The target, a Rieske domain-containing protein from Chloroflexota, had this sequence: MPEAPEGYIKVGDMKRLRIKKCVSVSDGSQSIAVFYSDGQLYAFSNLCPHSGYALETGSIKDGLLTCAWHQARFDVADGTCPDGFTDDIDTYDVIRIDDEVWVNPEPR

The starting binder, a 124-residue nanobody, had this sequence: QVQLVESGGGLVQPGGSLRLSCVASGFTFSPGLRVIFGWFRQAPGKEREGLSLIEYDDGGKTSYSDSVKGRFTISRDNAKNTVYLQMNSLKPEDTAVYYCVASFLYDDIVSAYWGQGTQVTVSS

Folding the sequences together gives this model.
């Protein structure tokens, strides 16, 4: 019987993520944005290091997460800012178990 | 629970004006809480576009995207928990659904809340 790995926190179910495209969760010390884009799940720090705004308001296209305000961009694979415009962001392991989505709050 | 309700959208001719309102409820201010309101829009087939933001504090810092700077003005009435977007010199390319968004930041934890949107159509 598959169960979430120890330490993971529940994000929600796949129905919610397909509808909302992004859901954020907190472990009490940080906010993590979980995106569903092009059939893939991604998880990042929700705090934009340039603006302080929620990155869950942004969008993913062509492998880049873009902050909606000043268009800071982050590589979805590793959270690096390729333009050097601002600091890199943390990424997180996210998994799907049946229809449930879980995220590891320890950064990669 | 935070709720945002937009109003003031509609049909307007090019060159016209509209004033959007966003009434916020379901939160209480506390020391260390930062609230930033903003307006976004999304036209059919396009990405969401951030237009303007305003900090809720007494300083009330604002910013504008280049696409609307000089034509749109964001403002607030904290007594009514209301944020406004005055839109002047409207163009057909301003046609979109306009959303109010609030970003709440406390102790490095940030969350965003979205309104349901109000339609603006600029057409002759």
């Amino acid at each position: 019987m598959p169960e979430a790995p120890e330490g993971y926190i529940k994000v929600g179910d796949m129905k919610r993520l397909r509808i909302k495209k992004c859901v954020s969760v907190s472990d009490g010390s940080q906010s993590i944005a979980v995106f569903y884009s092009d059939g893939q799940l991604y998880a990042f720090s929700n705090l934009c290091p340039h603006s302080g705004y929620a990155l869950e308001t942004g969008s993913i296209k062509d492998g880049l997460l873009t902050c909606a305000w000043h268009q800071a961009r982050f590589d979805v694979a590793d959270g690096t800012c390729p333009d050097g415009f601002t600091d890199d962001i943390d990424t997180y392991d996210v998994i799907r178990i049946d229809d449930e989505v879980w995220v590891n709050p320890e950064p990669r | 629970q935070v709720q945002l309700v937009e109003s003031g959208g509609g049909l307007v001719q090019p060159g016209g004006s509209l004033r959007l309102s966003c009434v916020a409820s379901g939160f209480t201010f506390s020391p260390g809480l930062r609230v930033i309101f903003g307006w976004f829009r999304q036209a059919p087939g396009k990405e969401r576009e951030g237009l303007s933001l305003i900090e809720y504090d007494d300083g009330g810092k604002t910013s504008y995207s280049d696409s609307v700077k000089g034509r749109f003005t964001i403002s607030r009435d904290n007594a009514k928990n209301t944020v406004y977007l005055q839109m002047n010199s409207l163009k057909p390319e301003d046609t979109a659904v306009y959303y109010c968004v609030a970003s709440f930041l406390y102790d490095d934890i940030v969350s965003a809340y979205w309104g349901q949107g109000t339609q603006v159509t600029v057409s002759s």

Numbering runs sequentially along each chain, without an antibody scheme. All structures and binding effects here were computed, and would need experiments to confirm them.

The site consisted mostly of loops. In the binder's CDR3, L105 rested on target L47, I109 on target G28, S29 and Q30, and A112 on target E56, while V110 lay against target N46, L47 and A54. Binder I36 and L53 met target Y53, with L53 also reaching target W69. From the framework, F40 touched target A68 and W114 touched target T57. Each step mutated the incumbent, the best design so far.

The first step combined L53Y in CDR2 with A112H in CDR3. The leucine had lain against target Y53 and W69, and the alanine against target E56. In the prediction, the pair seemed to hurt binding badly. No reliable complex emerged. Both mutations added bulk, so crowding was plausible, but neither could be blamed alone.

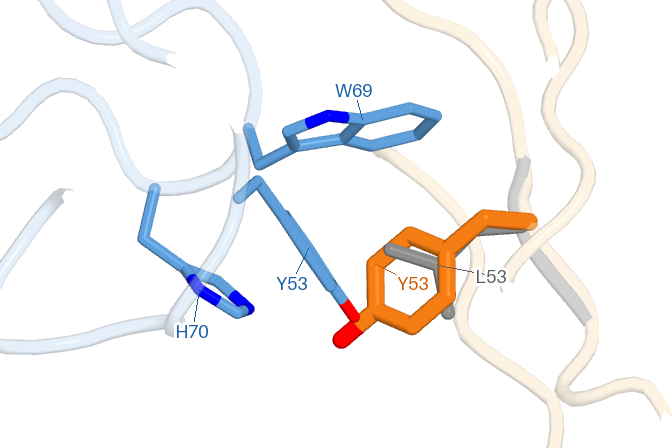
L53Y near target Y53, W69 and H70, overlaid on the earlier pose, with the old side chain gray, the new one orange and target residues blue. Here and below, any dashes link polar atoms that lie close in one sampled model; the discussion ignores those that don't recur across predictions.

Next came V101I and D108T in CDR3, where the valine had grazed target T57 and the aspartate target L47. According to the prediction, this variant bound worse than the incumbent. I101 packed against target T57 and T108 hydrogen-bonded to the backbone of target S29, but binder I109 lost target G28. New contacts at the mutated positions did not guarantee a better interface overall.

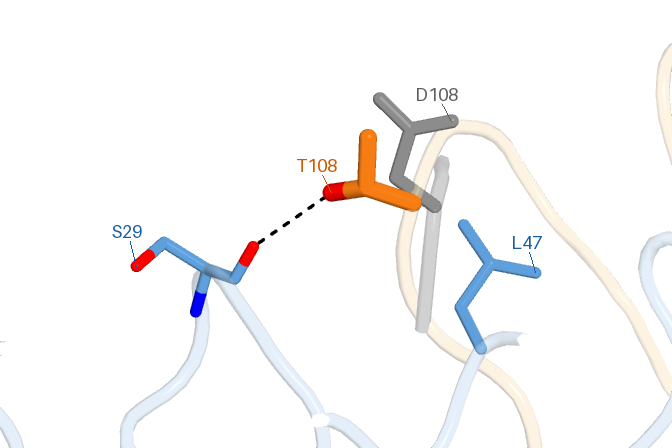
D108T beside target S29 and L47.

L105H replaced the CDR3 leucine that rested on target L47. Relative to the incumbent, it was predicted to strongly disfavor complex formation. The binder could no longer be placed with confidence. Two leucines make a nonpolar contact that excludes water, and a flat, polar imidazole was probably a poor substitute.

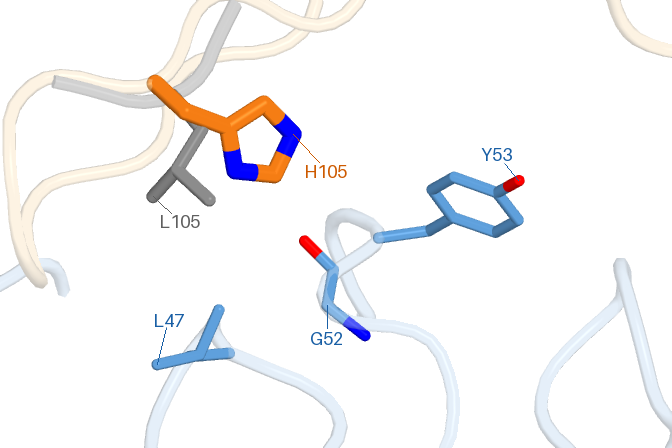
L105H with target L47, G52 and Y53.

The fourth step paired L33V, at a CDR1 position with no lasting target contact, with A112S, at the alanine facing target E56. Modelled binding suffered greatly. There was no dependable structure to inspect, and this step could not separate an effect on CDR1 shape from one at the interface.

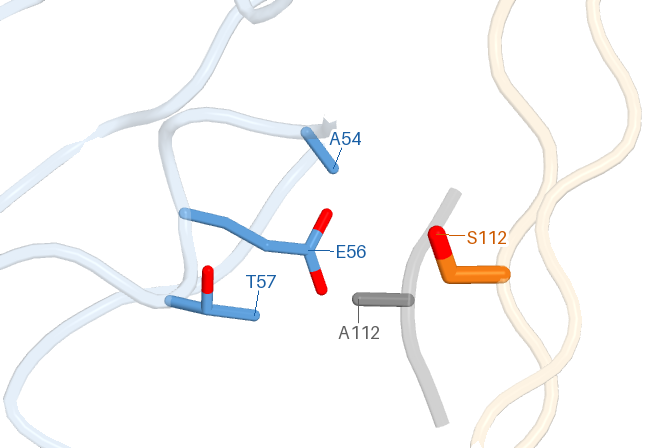
A112S with target A54, E56 and T57.

D108P put proline in place of the CDR3 aspartate that grazed target L47. The variant was predicted to bind better, and it became the incumbent. P108 only brushed target S29, Q30, S31 and L47, while binder L105 gained target G52 and I109 lost target G28. Proline restricts backbone rotation, so the benefit may have come from holding the loop in a suitable shape.

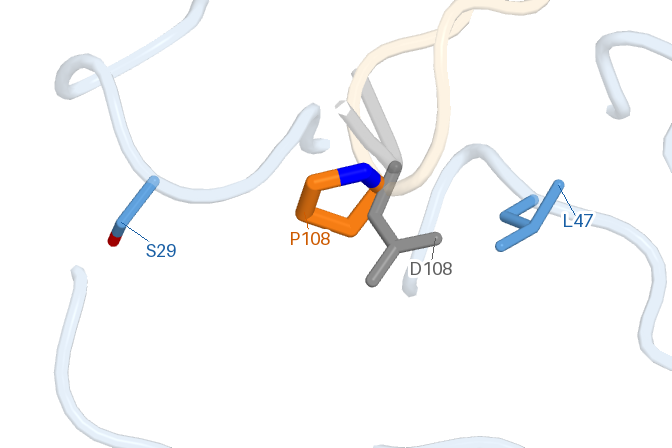
D108P beside target S29 and L47.

V110L lengthened a CDR3 residue that had packed against target N46, L47 and A54 and hydrogen-bonded through its backbone to target S31 and N46. In the model, it strongly disfavored complex formation. L110 kept no steady contact, and binder R34, S63 and L105 lost target S51, W69 and L47 respectively. Gains elsewhere, including a backbone hydrogen bond between P108 and target S31, did not compensate. The longer side chain probably pushed its own backbone out of bonding range.

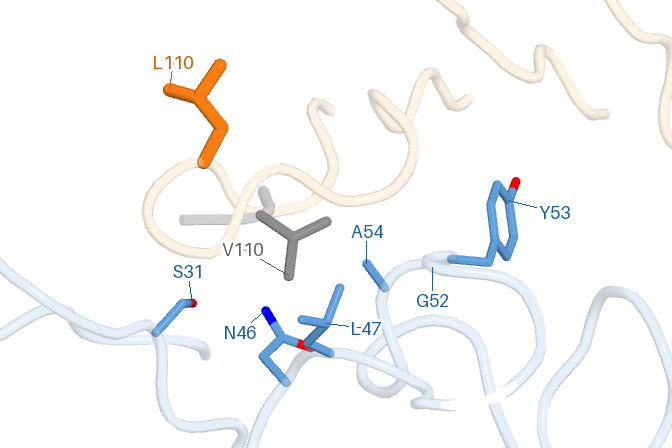
V110L among target S31, N46, L47 and A54.

The following step joined P108D, restoring aspartate where proline brushed target S29 to S31 and L47, with A112S opposite target E56. Together they appeared very harmful to predicted binding, and gave no trustworthy complex. Since the starting design had docked with D108, suspicion fell on the serine.

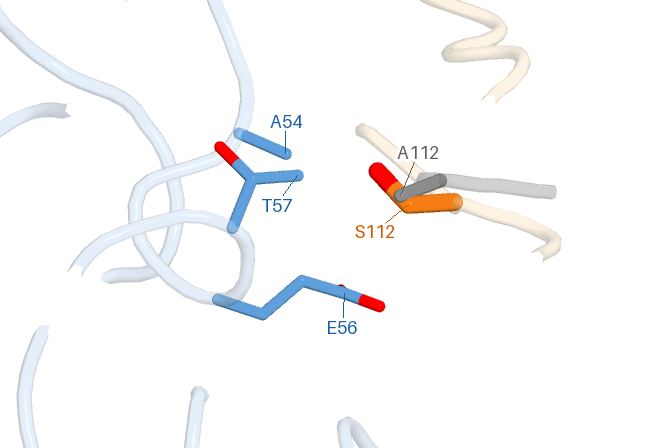
A112S near target A54, E56 and T57.

I109T altered the CDR3 isoleucine lying on target S29 and Q30. The prediction had this variant binding worse than the incumbent. T109 retained only target S29. Binder Y106 gained contacts with target S51 and G52, but L105 traded target L47 for Y53, and the hydrogen bonds from V110 to target N46 and from R34 to target S51 disappeared. A smaller, more polar side chain apparently let the loop shift.

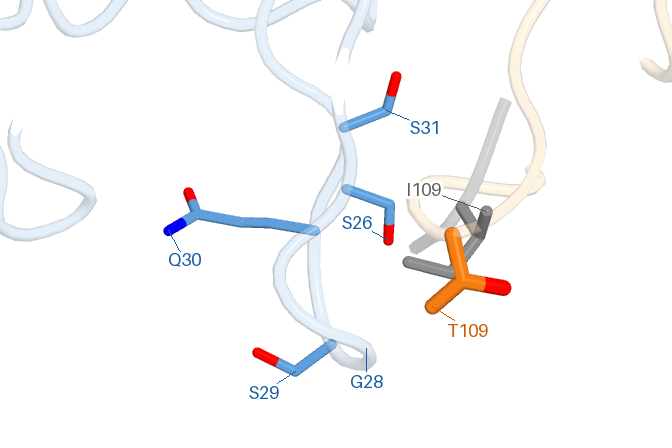
I109T beside target G28, S29 and Q30.

V110E and S111H changed adjacent CDR3 residues: the valine bonded to target S31 and N46, and a serine that skimmed target N46, A54 and E56. Complex formation was computed to be far less favorable, with no convincing arrangement of the two proteins. Burying a charge against target L47 and A54 would likely be costly, although the histidine may also have contributed.

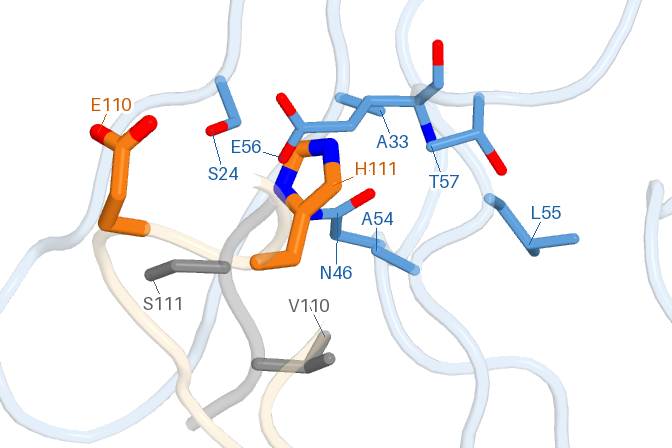
V110E and S111H overlaid on the earlier pose, near target N46, A54 and E56.

Another step combined I109V, trimming the side chain on target S29 and Q30, with A112S at the contact with target E56. The combination seemed to hurt predicted binding severely. Both mutations would usually count as conservative, yet the model could not settle the binder on the target, leaving their shares of the loss unknown.

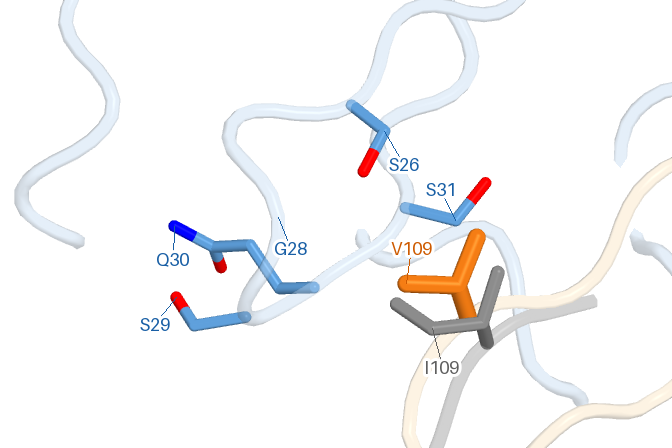
I109V beside target G28, S29 and Q30.

A112S was then made alone, adding a single hydroxyl to the methyl group against target E56. According to the prediction, it bound far worse than the incumbent, again without a reliable complex. This mutation was therefore enough to account for the losses of the earlier pairs containing it, though that did not clear its partners. Position 112 probably had little room for anything larger or more polar than alanine.

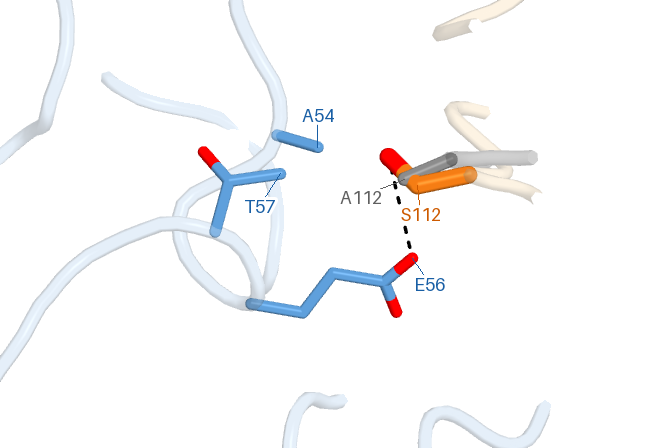
A112S facing target A54, E56 and T57.

L105S and V110M replaced two CDR3 residues that shared target L47, the leucine also touching target G52 and the valine target N46 and A54. Relative to the incumbent, they were expected to weigh heavily against complex formation. No credible binding geometry resulted. Serine removed nonpolar surface and methionine added length, echoing the likely problems of L105H and V110L.

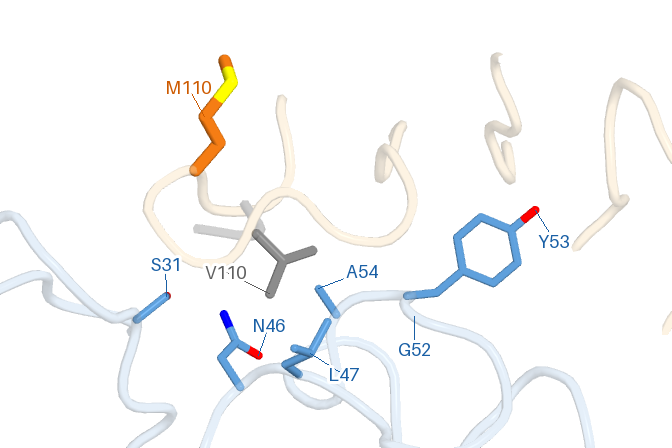
V110M among target S31, N46, L47 and A54.

In CDR1, R34K was paired with I36G. The arginine had hydrogen-bonded to the backbone of target S51, and the isoleucine had lain on target Y53 and W69. The pair seemed to help predicted binding, and both joined D108P in the incumbent. K34 kept the hydrogen bond and also packed against target Y53. The backbone of binder V35 bonded to that tyrosine, while binder E55 packed against it and bonded to target H70. Binder L53 and S63 lost target Y53 and W69 respectively. Removing the isoleucine may have let the target's rings settle closer, but neither mutation was tested alone.

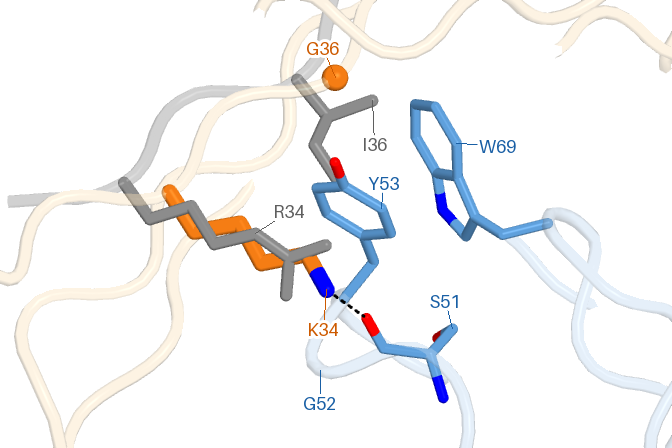
R34K and I36G with target S51, G52, Y53 and W69.

G36W put the largest side chain where glycine had only lightly touched target Y53 and W69. This variant was predicted to bind far worse than the incumbent. W36 packed against target G52, Y53 and W69, but binder K34, V35 and E55 each lost a contact with target Y53. The indole seemed to win its own contacts by displacing those of its neighbors.

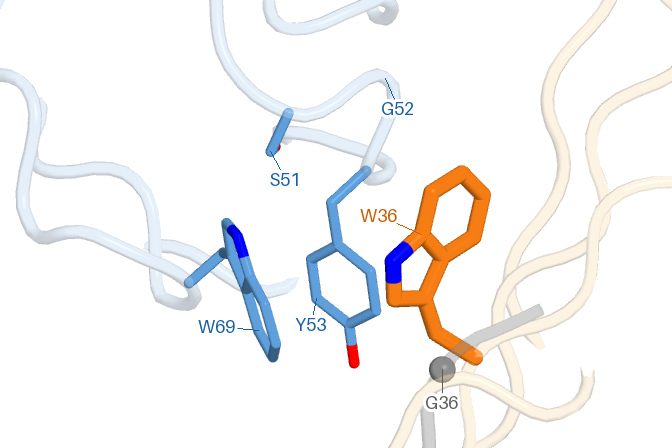
G36W with target G52, Y53 and W69.

L53F enlarged the CDR2 leucine, which by then rested on target A68 and W69. In the model, it left complex formation essentially unaffected, and the incumbent stayed. F53 kept both contacts and added target T57. This position apparently had room for a ring, which hinted that A112H had been the greater problem in the first step.

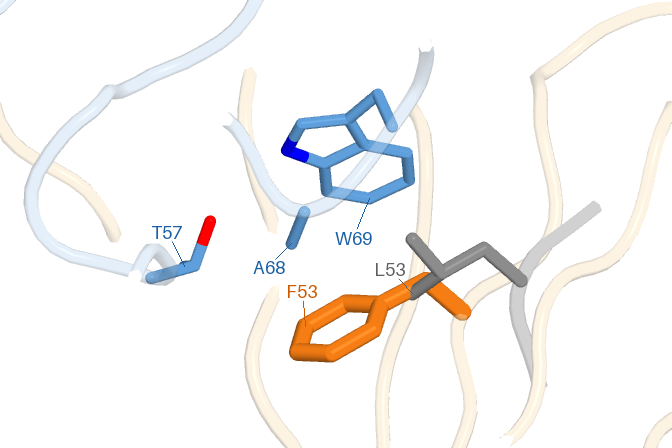
L53F beside target T57, A68 and W69.

G36F and A112K enlarged the glycine near target Y53 and W69 and the alanine on target E56. Predicted binding fell sharply, and no dependable complex was found. Lysine might in principle pair with glutamate, but opposite charges help only if the side chains fit, and both positions had already appeared short of space.

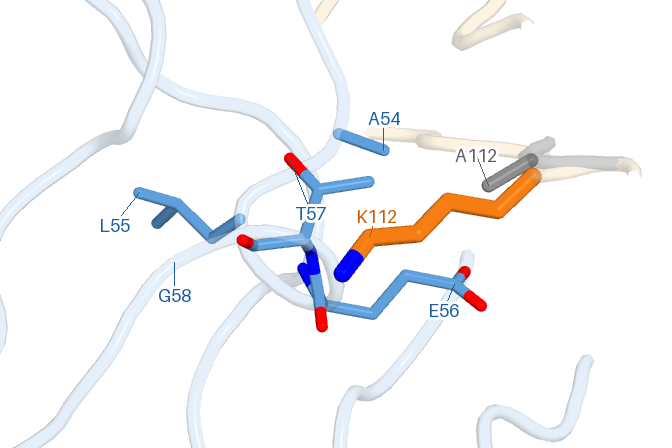
A112K overlaid on the earlier pose, near target A54, E56 and T57.

K34V came with L53H. The lysine had bonded to the backbone of target S51 and leaned on target Y53, while the leucine had touched target A68 and W69. According to the prediction, the variant bound about as well as the incumbent, which was retained. V34 made only glancing contacts and binder V35 lost its bond to target Y53, but H53 hydrogen-bonded to target H70 and the backbone of target W69. Gains in CDR2 may have offset losses in CDR1.

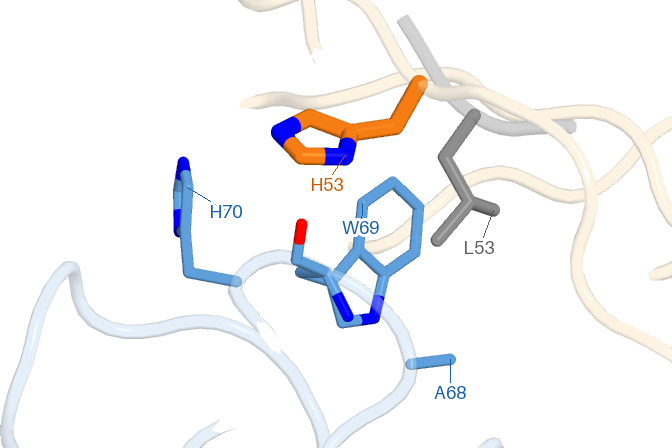
L53H beside target A68, W69 and H70.

I109H and A112R placed large polar side chains where isoleucine had met target S29 and Q30 and alanine had met target E56. Relative to the incumbent, the pair strongly disfavored the modelled complex. Its geometry was too uncertain to interpret, but the result agreed with the losses from single mutations at both positions.

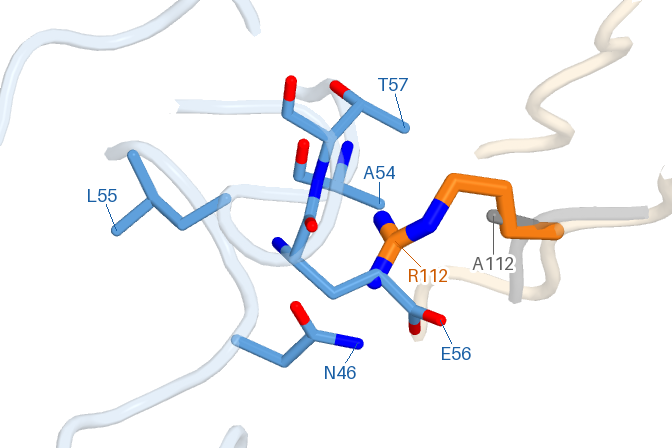
A112R overlaid on the earlier pose, near target N46, A54 and E56.

G59D in CDR2 and D107G in CDR3 changed two residues with no persistent target contact. The pair seemed to help predicted binding and was carried forward. Neither new residue engaged the target steadily, but binder V101 now packed against target W69 and P108 against target S29, while V35 lost its bond to target Y53. Glycine may have eased a turn before the proline, though the contacts did not establish a cause or show which mutation mattered.

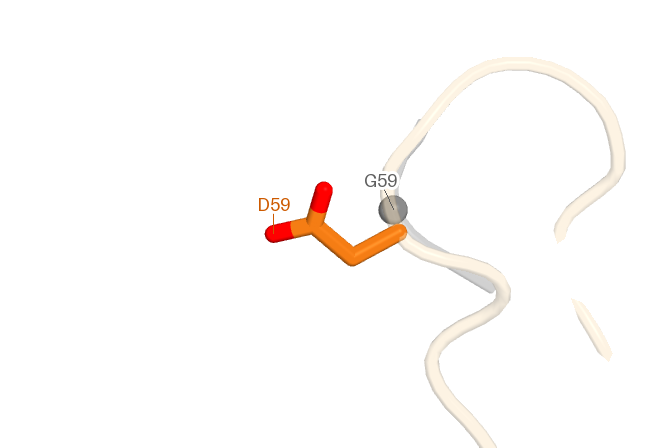
G59D with the old binder overlaid on the new pose and no target residue close enough to draw.

The best design overall carried R34K, I36G, G59D, D107G and D108P. It was predicted to bind far better than the starting nanobody, with moderate confidence in the modelled interface. Its sequence was: QVQLVESGGGLVQPGGSLRLSCVASGFTFSPGLKVGFGWFRQAPGKEREGLSLIEYDDDGKTSYSDSVKGRFTISRDNAKNTVYLQMNSLKPEDTAVYYCVASFLYGPIVSAYWGQGTQVTVSS

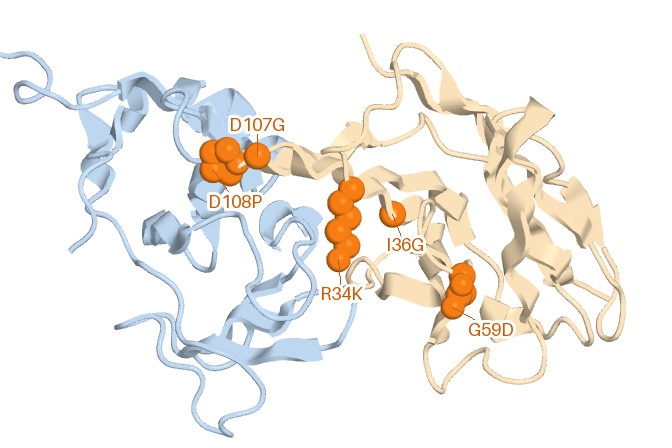
The whole final complex, with the target pale blue, the binder pale orange and side chains that differ from the start as orange spheres.

Against this target, the predictions favored a closely fitted, nonpolar CDR3: leucine at 105 on target L47 and G52, isoleucine at 109 on target S29 and Q30, valine at 110 with its backbone bonded to target S31 and N46, and alanine at 112 with its backbone bonded to target E56. Every variant that altered one of these four fared worse, so the changes to avoid were added polarity at any of them and added length at 110 or 112. Improvements in this loop came beside those anchors, with proline at 108 and, together with G59D in CDR2, glycine at 107.

Around target Y53 and W69, the predictions favored leaving space, with glycine at binder position 36 and no large aromatic there. Binder K34, E55, V101 and S103 could then gather around the two rings, while framework F40 and W114 covered target T57. Binder position 53 was more forgiving, accepting leucine, phenylalanine or, alongside K34V, histidine with little change in predicted binding.